# Substitutions in a nanobody against nitrate reductase

Target, nitrate reductase from Pseudomonadota (possibly a single domain): MLKTTSRNAGKIEAVRQIKDWTRERFGLDDEVPVMVAEVACGLPGCPPIETIVTFWTAPETRHAFKAFKPATDVTVDDLPPSWMKNAIISDRDDLSCC

Starting nanobody, numbered sequentially like the target: DVQLVESGGGLVNPGGSLRLSCAASGRTISNYIVGWFRQAPGKEREFVVAIFNTIASYDAVSLEGRFTISRDNAKNTVYLQINSLRPEDTAVYYCASGRRHGGNPSPSDKNFDYWGQGTLVTVSS

The two are predicted to dock like this:
């Protein structure tokens, strides 16, 4: 393992784990696209890195939620409860910080 | 432990509005789910709405669009805006907080660890 890829490997594994938790939590089939991204936030009082999870249960049905921490720090308890699945349907431009 | 204190209840006329507050102390609740429940006289306590981080959730009561939940993380406070009040909205409103979200299929008062003492909303007829 190369030194420059070890941090990427940790993030890659964290992203896979978050995707797996998201699929299990919301009952998602393998063909449902799930994306995980880190977003910078410069606002005072907010964590500098936030994690956004996005998935599409239909071509025009986008779900999204945030964890206010880097992907490597996200735990299964940072995910919304399963009964909030319809509540996290969002329009595309909600990328605001905490 | 966290303490939750509701405020903002009172007597209002039908069609009026109220904003309830749920102030938290003892710890930050921004990464936990916070919910509002209500209990009318002689009825079971029912789920109204919850917020997780910046994303709001609701049940059938909130589907009429009269209830809006929001939070102010700087004040560690969650709000419930109730518009177009009706006599059937008369109830004690409770704020509740939970930190574990497991695989529960629906919201339940048993999934919330911390509860306020409640604030009474009375809508005159």
């Amino acid at each position: 393992m190369l030194k420059t890829t070890s941090r990427n490997a940790g993030k890659i594994e964290a992203v896979r784990q978050i995707k797996d938790w998201t699929r299990e939590r919301f009952g998602l089939d393998d063909e449902v696209p799930v994306m995980v991204a880190e977003v910078a936030c410069g606002l005072p009082g907010c964590p500098p890195i936030e994690t956004i999870v996005t998935f599409w249960t239909a071509p025009e049905t986008r779900h999204a939620f945030k964890a206010f921490k880097p992907a490597t720090d996200v735990t299964v308890d940072d995910l919304p409860p399963s009964w909030m699945k319809n509540a996290i349907i969002s329009d595309r431009d909600d990328l605001s910080c905490c | 432990d966290v303490q939750l204190v509701e405020s903002g209840g009172g007597l209002v006329n039908p069609g009026g509005s109220l904003r309830l507050s749920c102030a938290a102390s003892g710890r930050t609740i921004s990464n936990y789910i916070v919910g509002w429940f209500r209990q009318a006289p002689g009825k079971e306590r029912e789920f109204v709405v919850a917020i997780f981080n910046t994303i709001a959730s609701y049940d059938a009561v909130s589907l009429e669009g009269r209830f809006t939940i929001s939070r102010d993380n700087a004040k560690n406070t969650v709000y419930l805006q109730i518009n177009s009040l009706r006599p059937e909205d008369t109830a004690v409103y409770y704020c509740a907080s939970g930190r574990r979200h497991g695989g529960n299929p629906s919201p339940s008062d048993k999934n919330f660890d911390y509860w306020g003492q409640g604030t009474l909303v009375t809508v005159s007829s």

All structures and binding effects here were predicted, not measured, and may be mistaken.

## CDR2 and the target's Pro80–Met84 loop

The I33L/F52A/P107V mutant's affinity was estimated to be far lower than that of the starting design. Binder Phe52 had rested against target Asp78, Leu79, Pro80 and Met84, binder Ile33 against Pro81 and Trp83, and binder Pro107 against Trp83. The mutant could not be placed reliably. Losing the phenyl ring probably left a gap on this largely nonpolar surface, although any of the substitutions could have contributed.

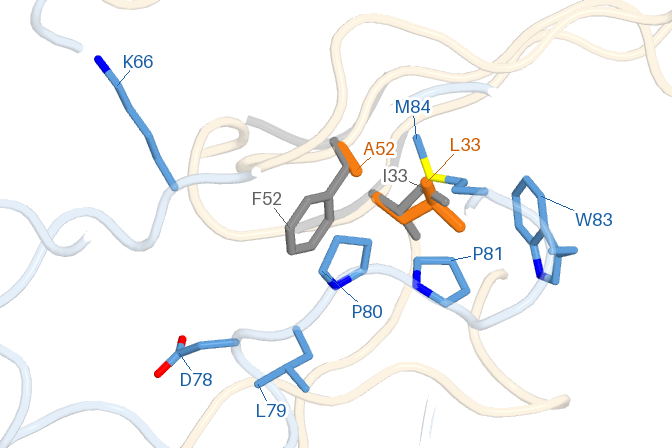
F52A and I33L near target Pro80, Pro81, Trp83 and Met84, with the mutant overlaid on the earlier pose (old side chains gray, new orange, target blue). Here and below, any dashes link polar atoms that lie close in one sampled model; the text goes by what most predictions agree on, which may be fewer bonds.

Checked in silico, T54D/S106M looked like a downgrade. Binder Thr54 and Ser106 had only grazed target Phe68 and Trp83, respectively. The mutant's pose was uncertain, and such slight contacts did not explain the loss.

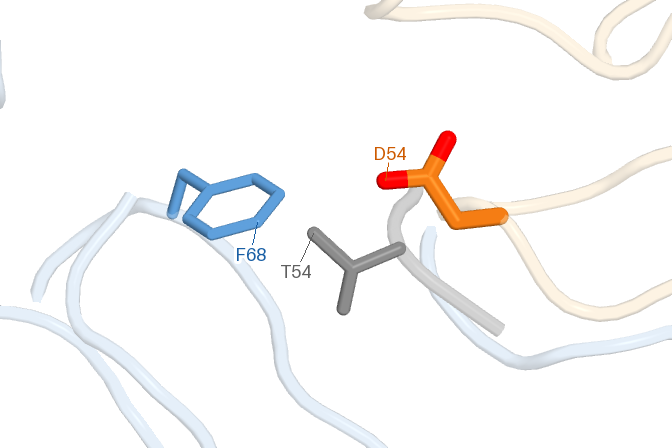
T54D beside target Phe68.

With N53D/S57R installed, the nanobody was predicted to be a far inferior binder. Its Asn53 had hydrogen-bonded to the backbone of target Lys66 and lain against Phe68, while its Ser57 had met target Met84. No dependable pose emerged. Both substitutions introduced charge beside nonpolar groups, where shedding water may have been costly.

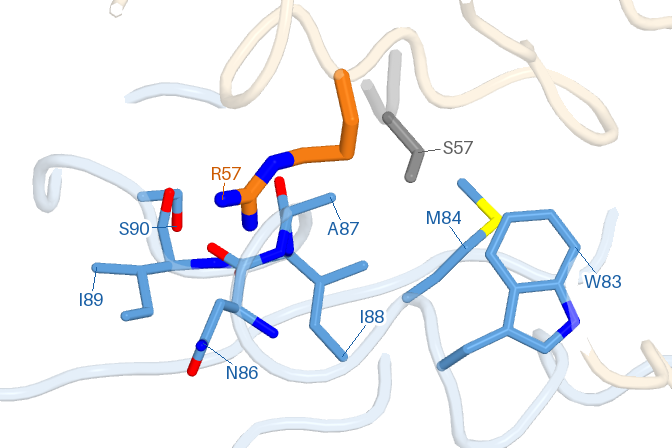
S57R near target Trp83, Met84 and Ala87, overlaid on the earlier pose.

The affinity of I33M/N53D/S57F was also estimated to be far below the starting design's, with no settled pose. This mutant repeated Asp53 and replaced the binder's branched Ile33, next to target Pro81 and Trp83, with flexible methionine. Phenylalanine, like arginine, may have been too large for binder position 57, but the shared Asp53 prevented a firm conclusion.

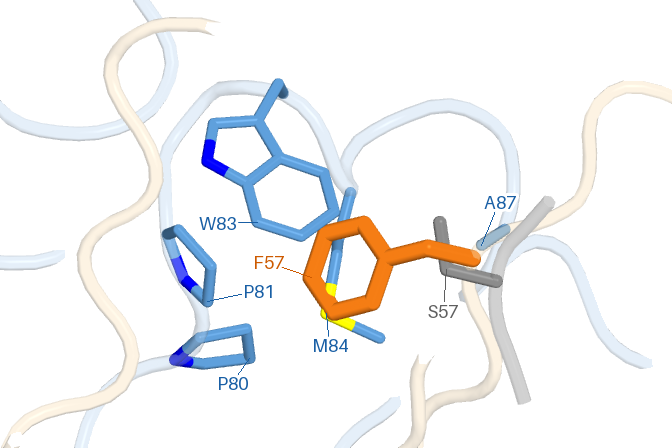
S57F near target Trp83 and Met84, overlaid on the earlier pose.

## CDR3 and the surface around target Arg25

In silico, T54V/G102L appeared to be a step down. Binder Thr54 had brushed target Phe68, and binder Gly102 had brushed Arg25 and Ser82. Neither replacement made lasting contact, so the added nonpolar surface found no evident partner.

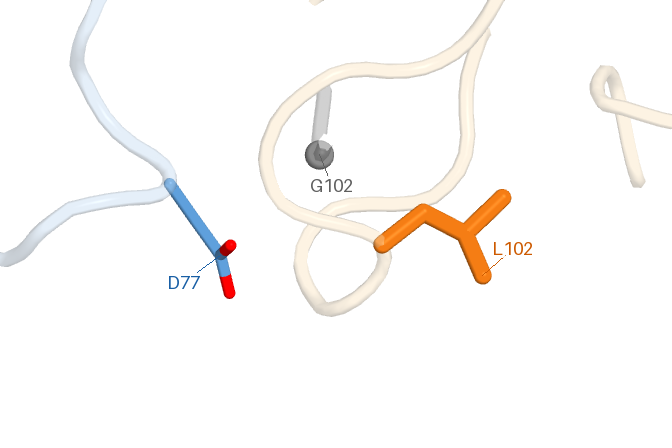
G102L near target Asp77, with the old binder overlaid on the new pose.

With R99V/R100S/S106G in place, the nanobody was predicted to be a superior binder. In CDR3, Val99 settled against target Asp77, which Arg99 had scarcely reached. Binder Arg100 had lacked a stable partner, whereas Ser100 hydrogen-bonded to target Arg25 and the Leu79 backbone. Binder position 106 still only skimmed target Trp83. A small hydroxyl plausibly suited the Arg25 region better than another positive charge, though no substitution was isolated. All three were carried forward.

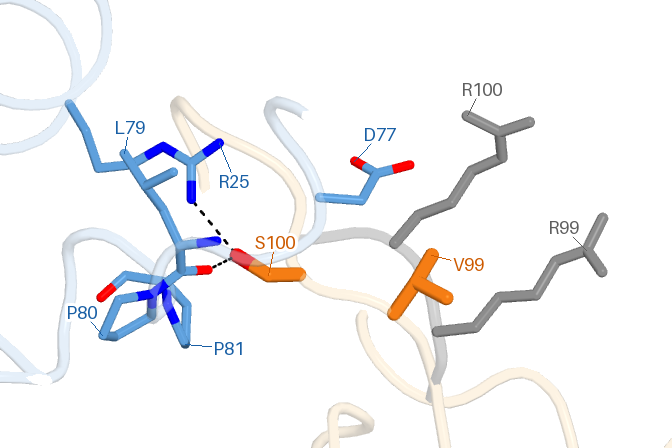
R100S and R99V near target Arg25, Asp77 and Leu79.

The S30N/S100V/P107D mutant's affinity was estimated to be far lower than that of the best design so far. Binder Val100 lay against target Pro80 and Pro81 but lacked serine's hydrogen bonds. Binder Asp107 lost proline's contact with target Trp83, and Asn30 lost a faint one with Phe68. Binder Pro105 moved against Trp83, while the Asn104 backbone released target Ser82. The new nonpolar contacts apparently did not offset these losses.

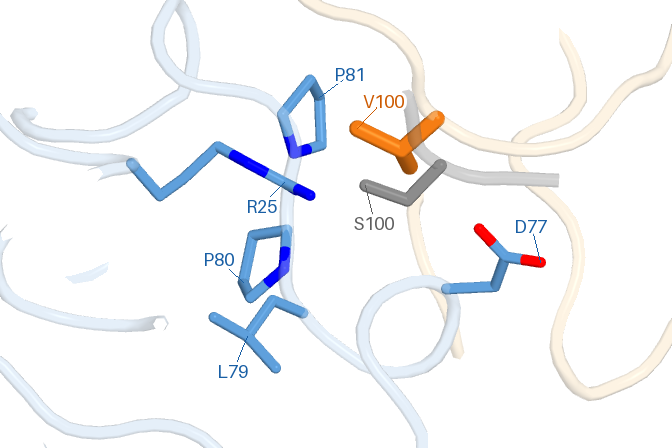
S100V near target Arg25, Leu79, Pro80 and Pro81.

## Binder position 52 and its neighbors

Checked computationally, N31S/F52S looked like a large downgrade and gave no reliable pose. Binder Asn31 had only fringed target Phe68, Lys69, Asp77 and Asp78. The likelier cause was binder Ser52, which was small and polar where phenylalanine had covered target Leu79, Pro80 and Met84.

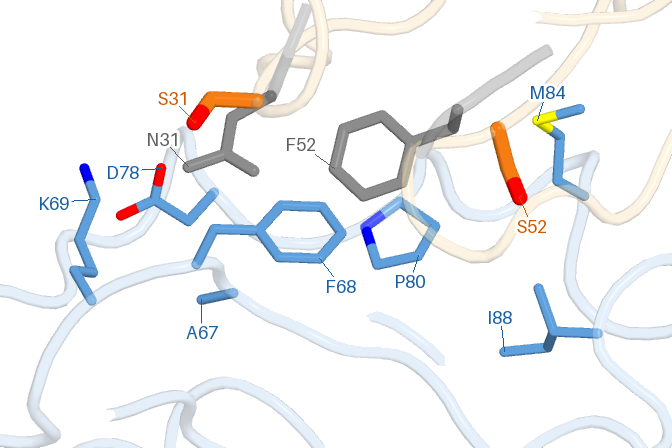
F52S and N31S near target Phe68, Asp78, Pro80 and Met84.

With I55L/S100A/P107L installed, the nanobody was expected to be much inferior, and its placement was unresolved. Binder Ile55 had fitted against target Phe65, Ala87 and Ile88, and leucine branches differently. Alanine removed the hydroxyl of binder Ser100, and leucine replaced the rigid Pro107 ring beside target Trp83. These effects could not be separated.

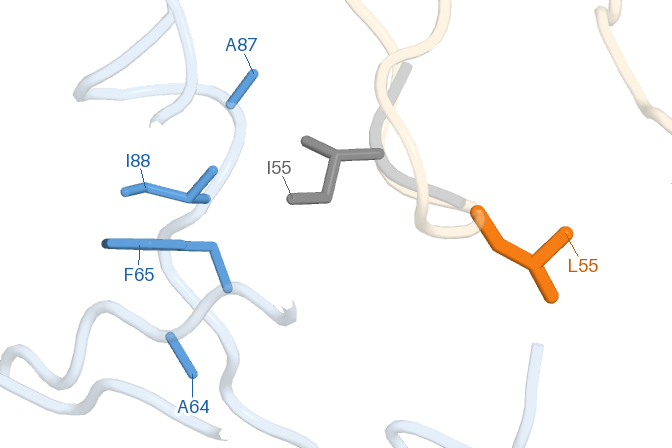
I55L near target Phe65, Ala87 and Ile88, overlaid on the earlier pose.

Affinity for S30K/I51V/F52R was estimated to fall far short of the best design so far, again without a trustworthy pose. Binder Ser30 and Ile51 had made only marginal contact with target Phe68 and Met84, respectively. Binder Arg52 probably suited the nonpolar patch poorly, despite the nearby target Asp78.

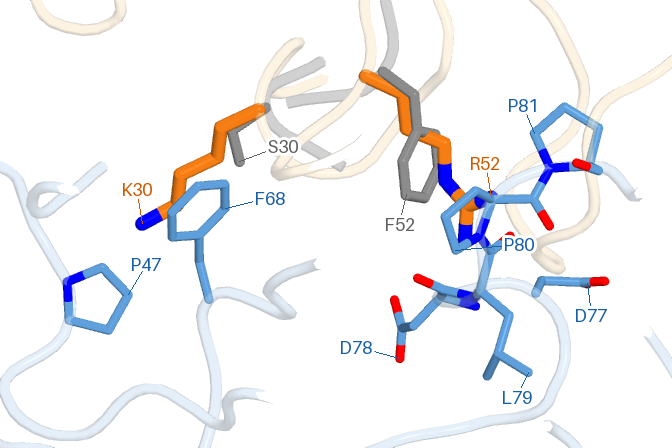
F52R and S30K near target Phe68, Asp78 and Pro80, overlaid on the earlier pose.

In silico, F52N/G102E/G106M registered as a large downgrade. The binder's glycines had lightly touched target Arg25 and Trp83, and its position 52 exchanged a broad ring for a short polar amide. Without a reliable pose, it remained unknown whether binder Glu102 could pair with Arg25.

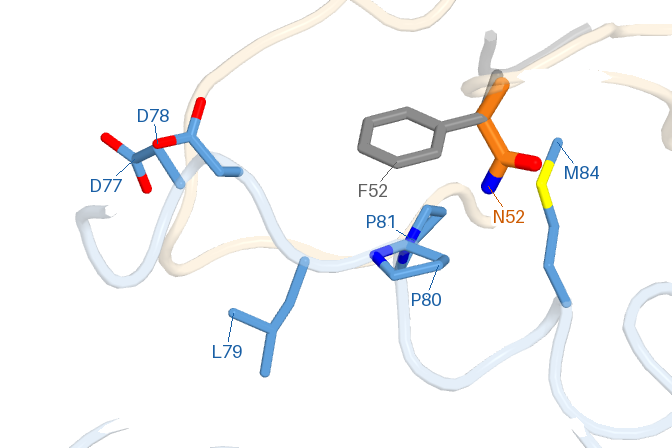
F52N near target Leu79, Pro80 and Met84, overlaid on the earlier pose.

Carrying F52E/N53D, the nanobody was predicted to bind far less well and found no clear orientation. Adjacent carboxylates replaced binder residues that had met target Asp78, Pro80, Met84 and Phe68. Burial of charge and repulsion from Asp78 were both plausible penalties.

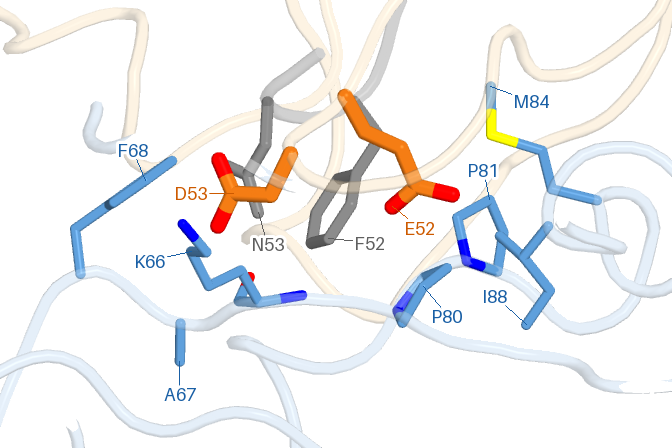
F52E and N53D near target Lys66, Phe68 and Pro80, overlaid on the earlier pose.

The F52L/S57R/G102Y mutant's estimated affinity was far below that of the best design so far, and its pose was uncertain. Binder Leu52 remained hydrophobic but lacked the flat ring. Because bulky residues also entered beside target Met84 and Arg25, this did not establish that leucine alone was inadequate.

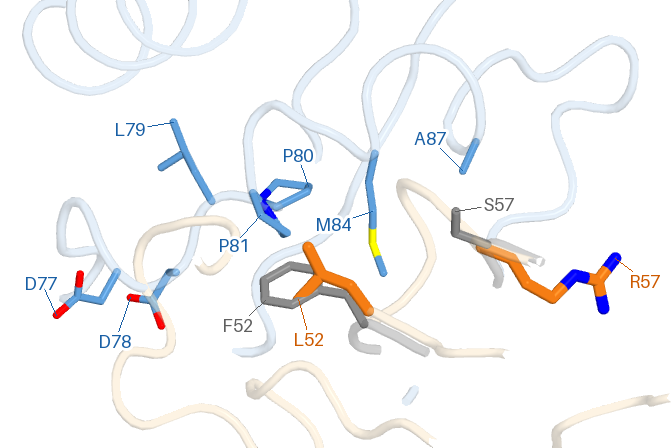
F52L and S57R near target Pro80, Met84 and Ala87, overlaid on the earlier pose.

## Contacts around target Arg25, Trp83 and Ile88

Checked in silico, G102D/P105I looked like an upgrade. Binder Asp102 formed a salt bridge with target Arg25, which glycine had merely grazed, although it also approached the like-charged target Glu24. Binder Ile105 stayed peripheral, skimming target Ser82 and Trp83. Binder Asn104 exchanged its backbone hydrogen bond to Ser82 for a hydrogen bond to Trp83. The charge pair was the most evident explanation, though it was not tested alone. Both substitutions were kept.

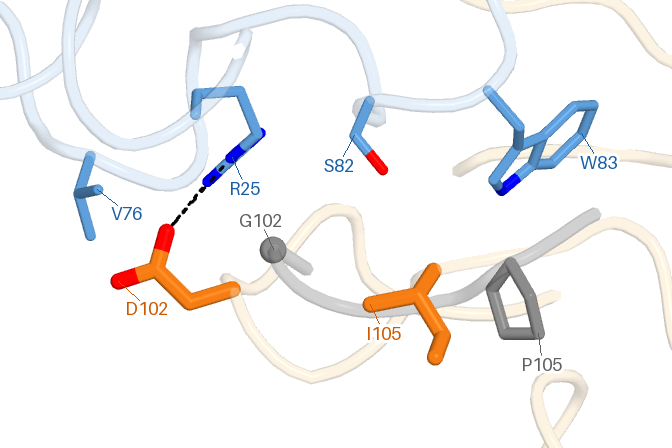
G102D and P105I near target Arg25, Ser82 and Trp83.

With S30R/I55V installed, the nanobody was predicted to be a roughly equivalent binder. Its Arg30 reached target Phe68 and Cys98, where serine had held no steady contact. The shorter binder Val55 retained target Ala87 and Ile88 but lost Pro80 and Met84, and binder Ile33 slipped from Trp83. Gains and losses seemed to balance, and the pair was not adopted at this point.

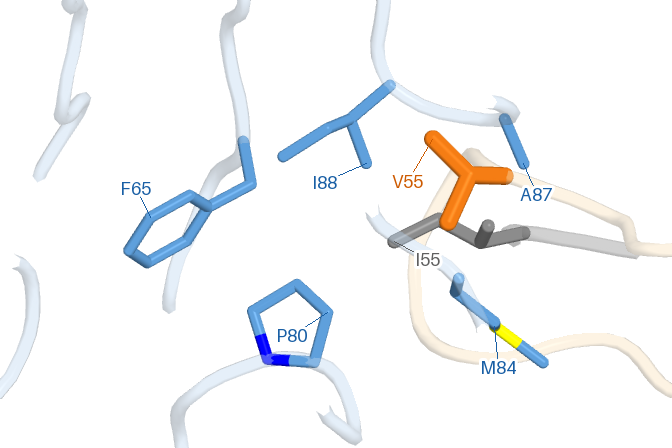
I55V near target Pro80, Met84, Ala87 and Ile88.

The affinity of I51F/F52R/N104I was estimated to be far lower than that of the best design so far, with no credible pose. The binder again traded Phe52 for a charge, and isoleucine could not reproduce Asn104's side-chain hydrogen bonding near target Trp83. Binder position 51, which had hardly met target Met84, also became bulkier.

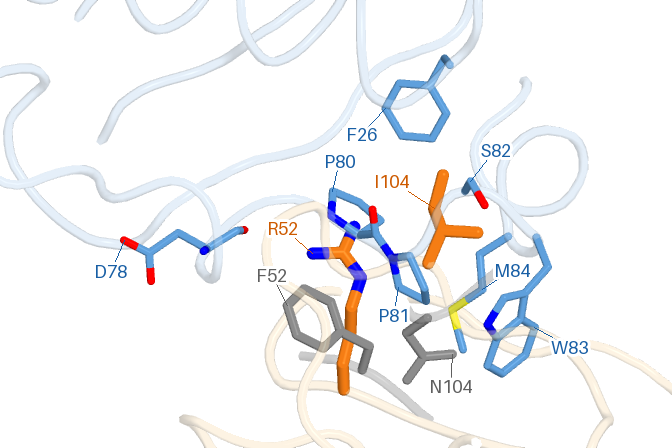
F52R and N104I near target Pro80, Trp83 and Met84, overlaid on the earlier pose.

By computation, S100A/I105L/F112V appeared to be a downgrade. Binder Ala100 kept a backbone hydrogen bond to target Arg25 but lost serine's other bonds to Arg25 and Leu79, and the Asp102 salt bridge disappeared. Binder Val112 lost phenylalanine's contact with target Trp83, while Leu105 remained marginal there. Binder His101 gained a hydrogen bond to target Asp77, and Asn104 bonded to Trp83 through its backbone instead. This suggested that the Ser100 hydroxyl helped organize the Arg25 contacts, although the lost ring may also have mattered.

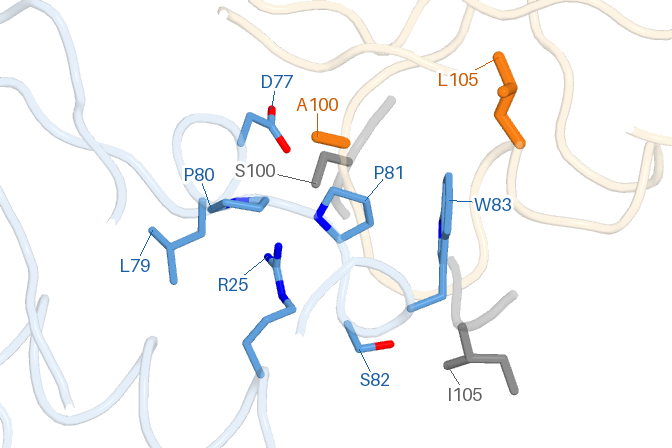
S100A and I105L near target Arg25, Leu79 and Trp83.

## CDR2 and the target's Phe65–Phe68 segment

With F52Y/I105A in place, the nanobody was predicted to be a far inferior binder. Its Tyr52 hydrogen-bonded to the backbones of target Lys66 and Asp78 and reached Phe65, but left Pro81. Binder Ala105 only brushed target Trp83. Binder Asn31, Ile55 and Ala56 gained contacts with target Phe68, Phe65 and Ile88, respectively. However, binder Ile33 and Phe47 both lost Trp83, and Ile55 lost Pro80. Accommodating the hydroxyl may have shifted the binder away from Trp83, at a cost that the new hydrogen bonds did not repay.

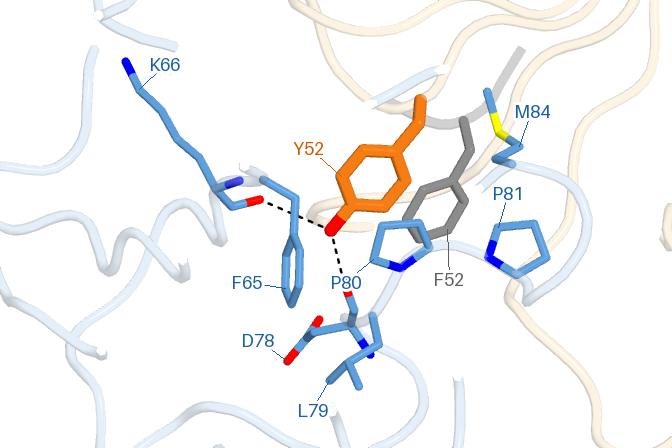
F52Y near target Phe65, Lys66, Asp78 and Pro80.

The S30R/N53G/I55V mutant's affinity was estimated to be higher than that of the best design so far. Binder Arg30 lay against target Phe68, which Gly53 touched only lightly compared with asparagine. Binder Val55 again held target Ala87 and Ile88 without Pro80 or Met84, and framework Asn73 gained contact with target Cys98. Since S30R/I55V alone had been about neutral, N53G appeared to supply the gain in this background. The contacts did not show why, but glycine may have relieved crowding or backbone strain in CDR2. All three substitutions were retained.

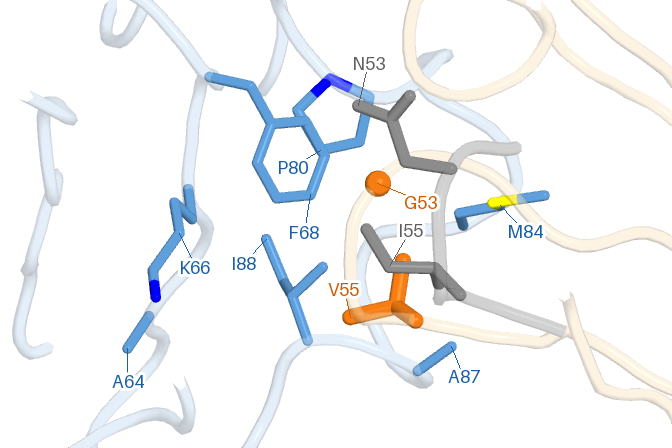
I55V and N53G near target Phe68, Ala87 and Ile88.

## What the predictions favored at this interface

The best design overall carried S30R/N53G/I55V/R99V/R100S/G102D/P105I/S106G. It had a confidently modelled interface and was predicted to bind far better than the starting nanobody.

Final sequence: DVQLVESGGGLVNPGGSLRLSCAASGRTIRNYIVGWFRQAPGKEREFVVAIFGTVASYDAVSLEGRFTISRDNAKNTVYLQINSLRPEDTAVYYCASGVSHDGNIGPSDKNFDYWGQGTLVTVSS

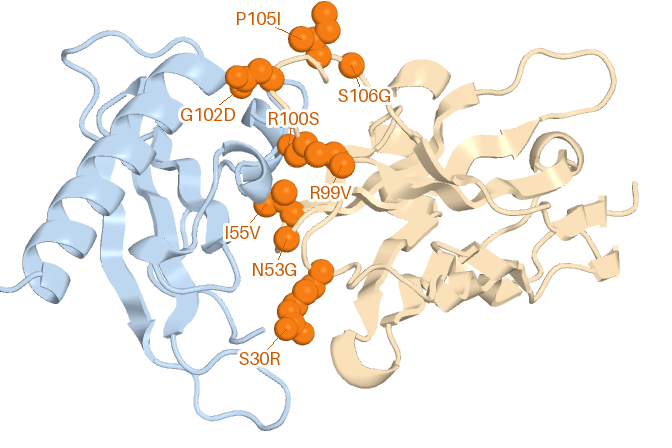
The final complex, with the target pale blue, the binder pale orange and side chains that differ from the start as orange spheres.

The predictions favored a nonpolar core around the target's Leu79–Met84 loop. Binder Phe52 covered this loop, while Ile33, Phe47, Ala50, Ser57 and Pro107 surrounded target Trp83 and Asn104 hydrogen-bonded to it. Every mutant that replaced Phe52 or Pro107 was predicted to be far worse, though each also carried other substitutions.

Near target Arg25, the predictions favored short polar side chains on the binder: a hydroxyl at position 100 and a carboxylate at 102, with valine at 99 against target Asp77. At the other edge, they favored glycine at binder position 53 alongside Arg30 on target Phe68, and accepted valine or isoleucine at 55 against target Ala87 and Ile88.

The changes to avoid, on the same combined evidence, were charge at binder positions 52–54, bulk at 57, loss of the Ser100 hydroxyl, and new contacts gained at the expense of the packing around target Trp83.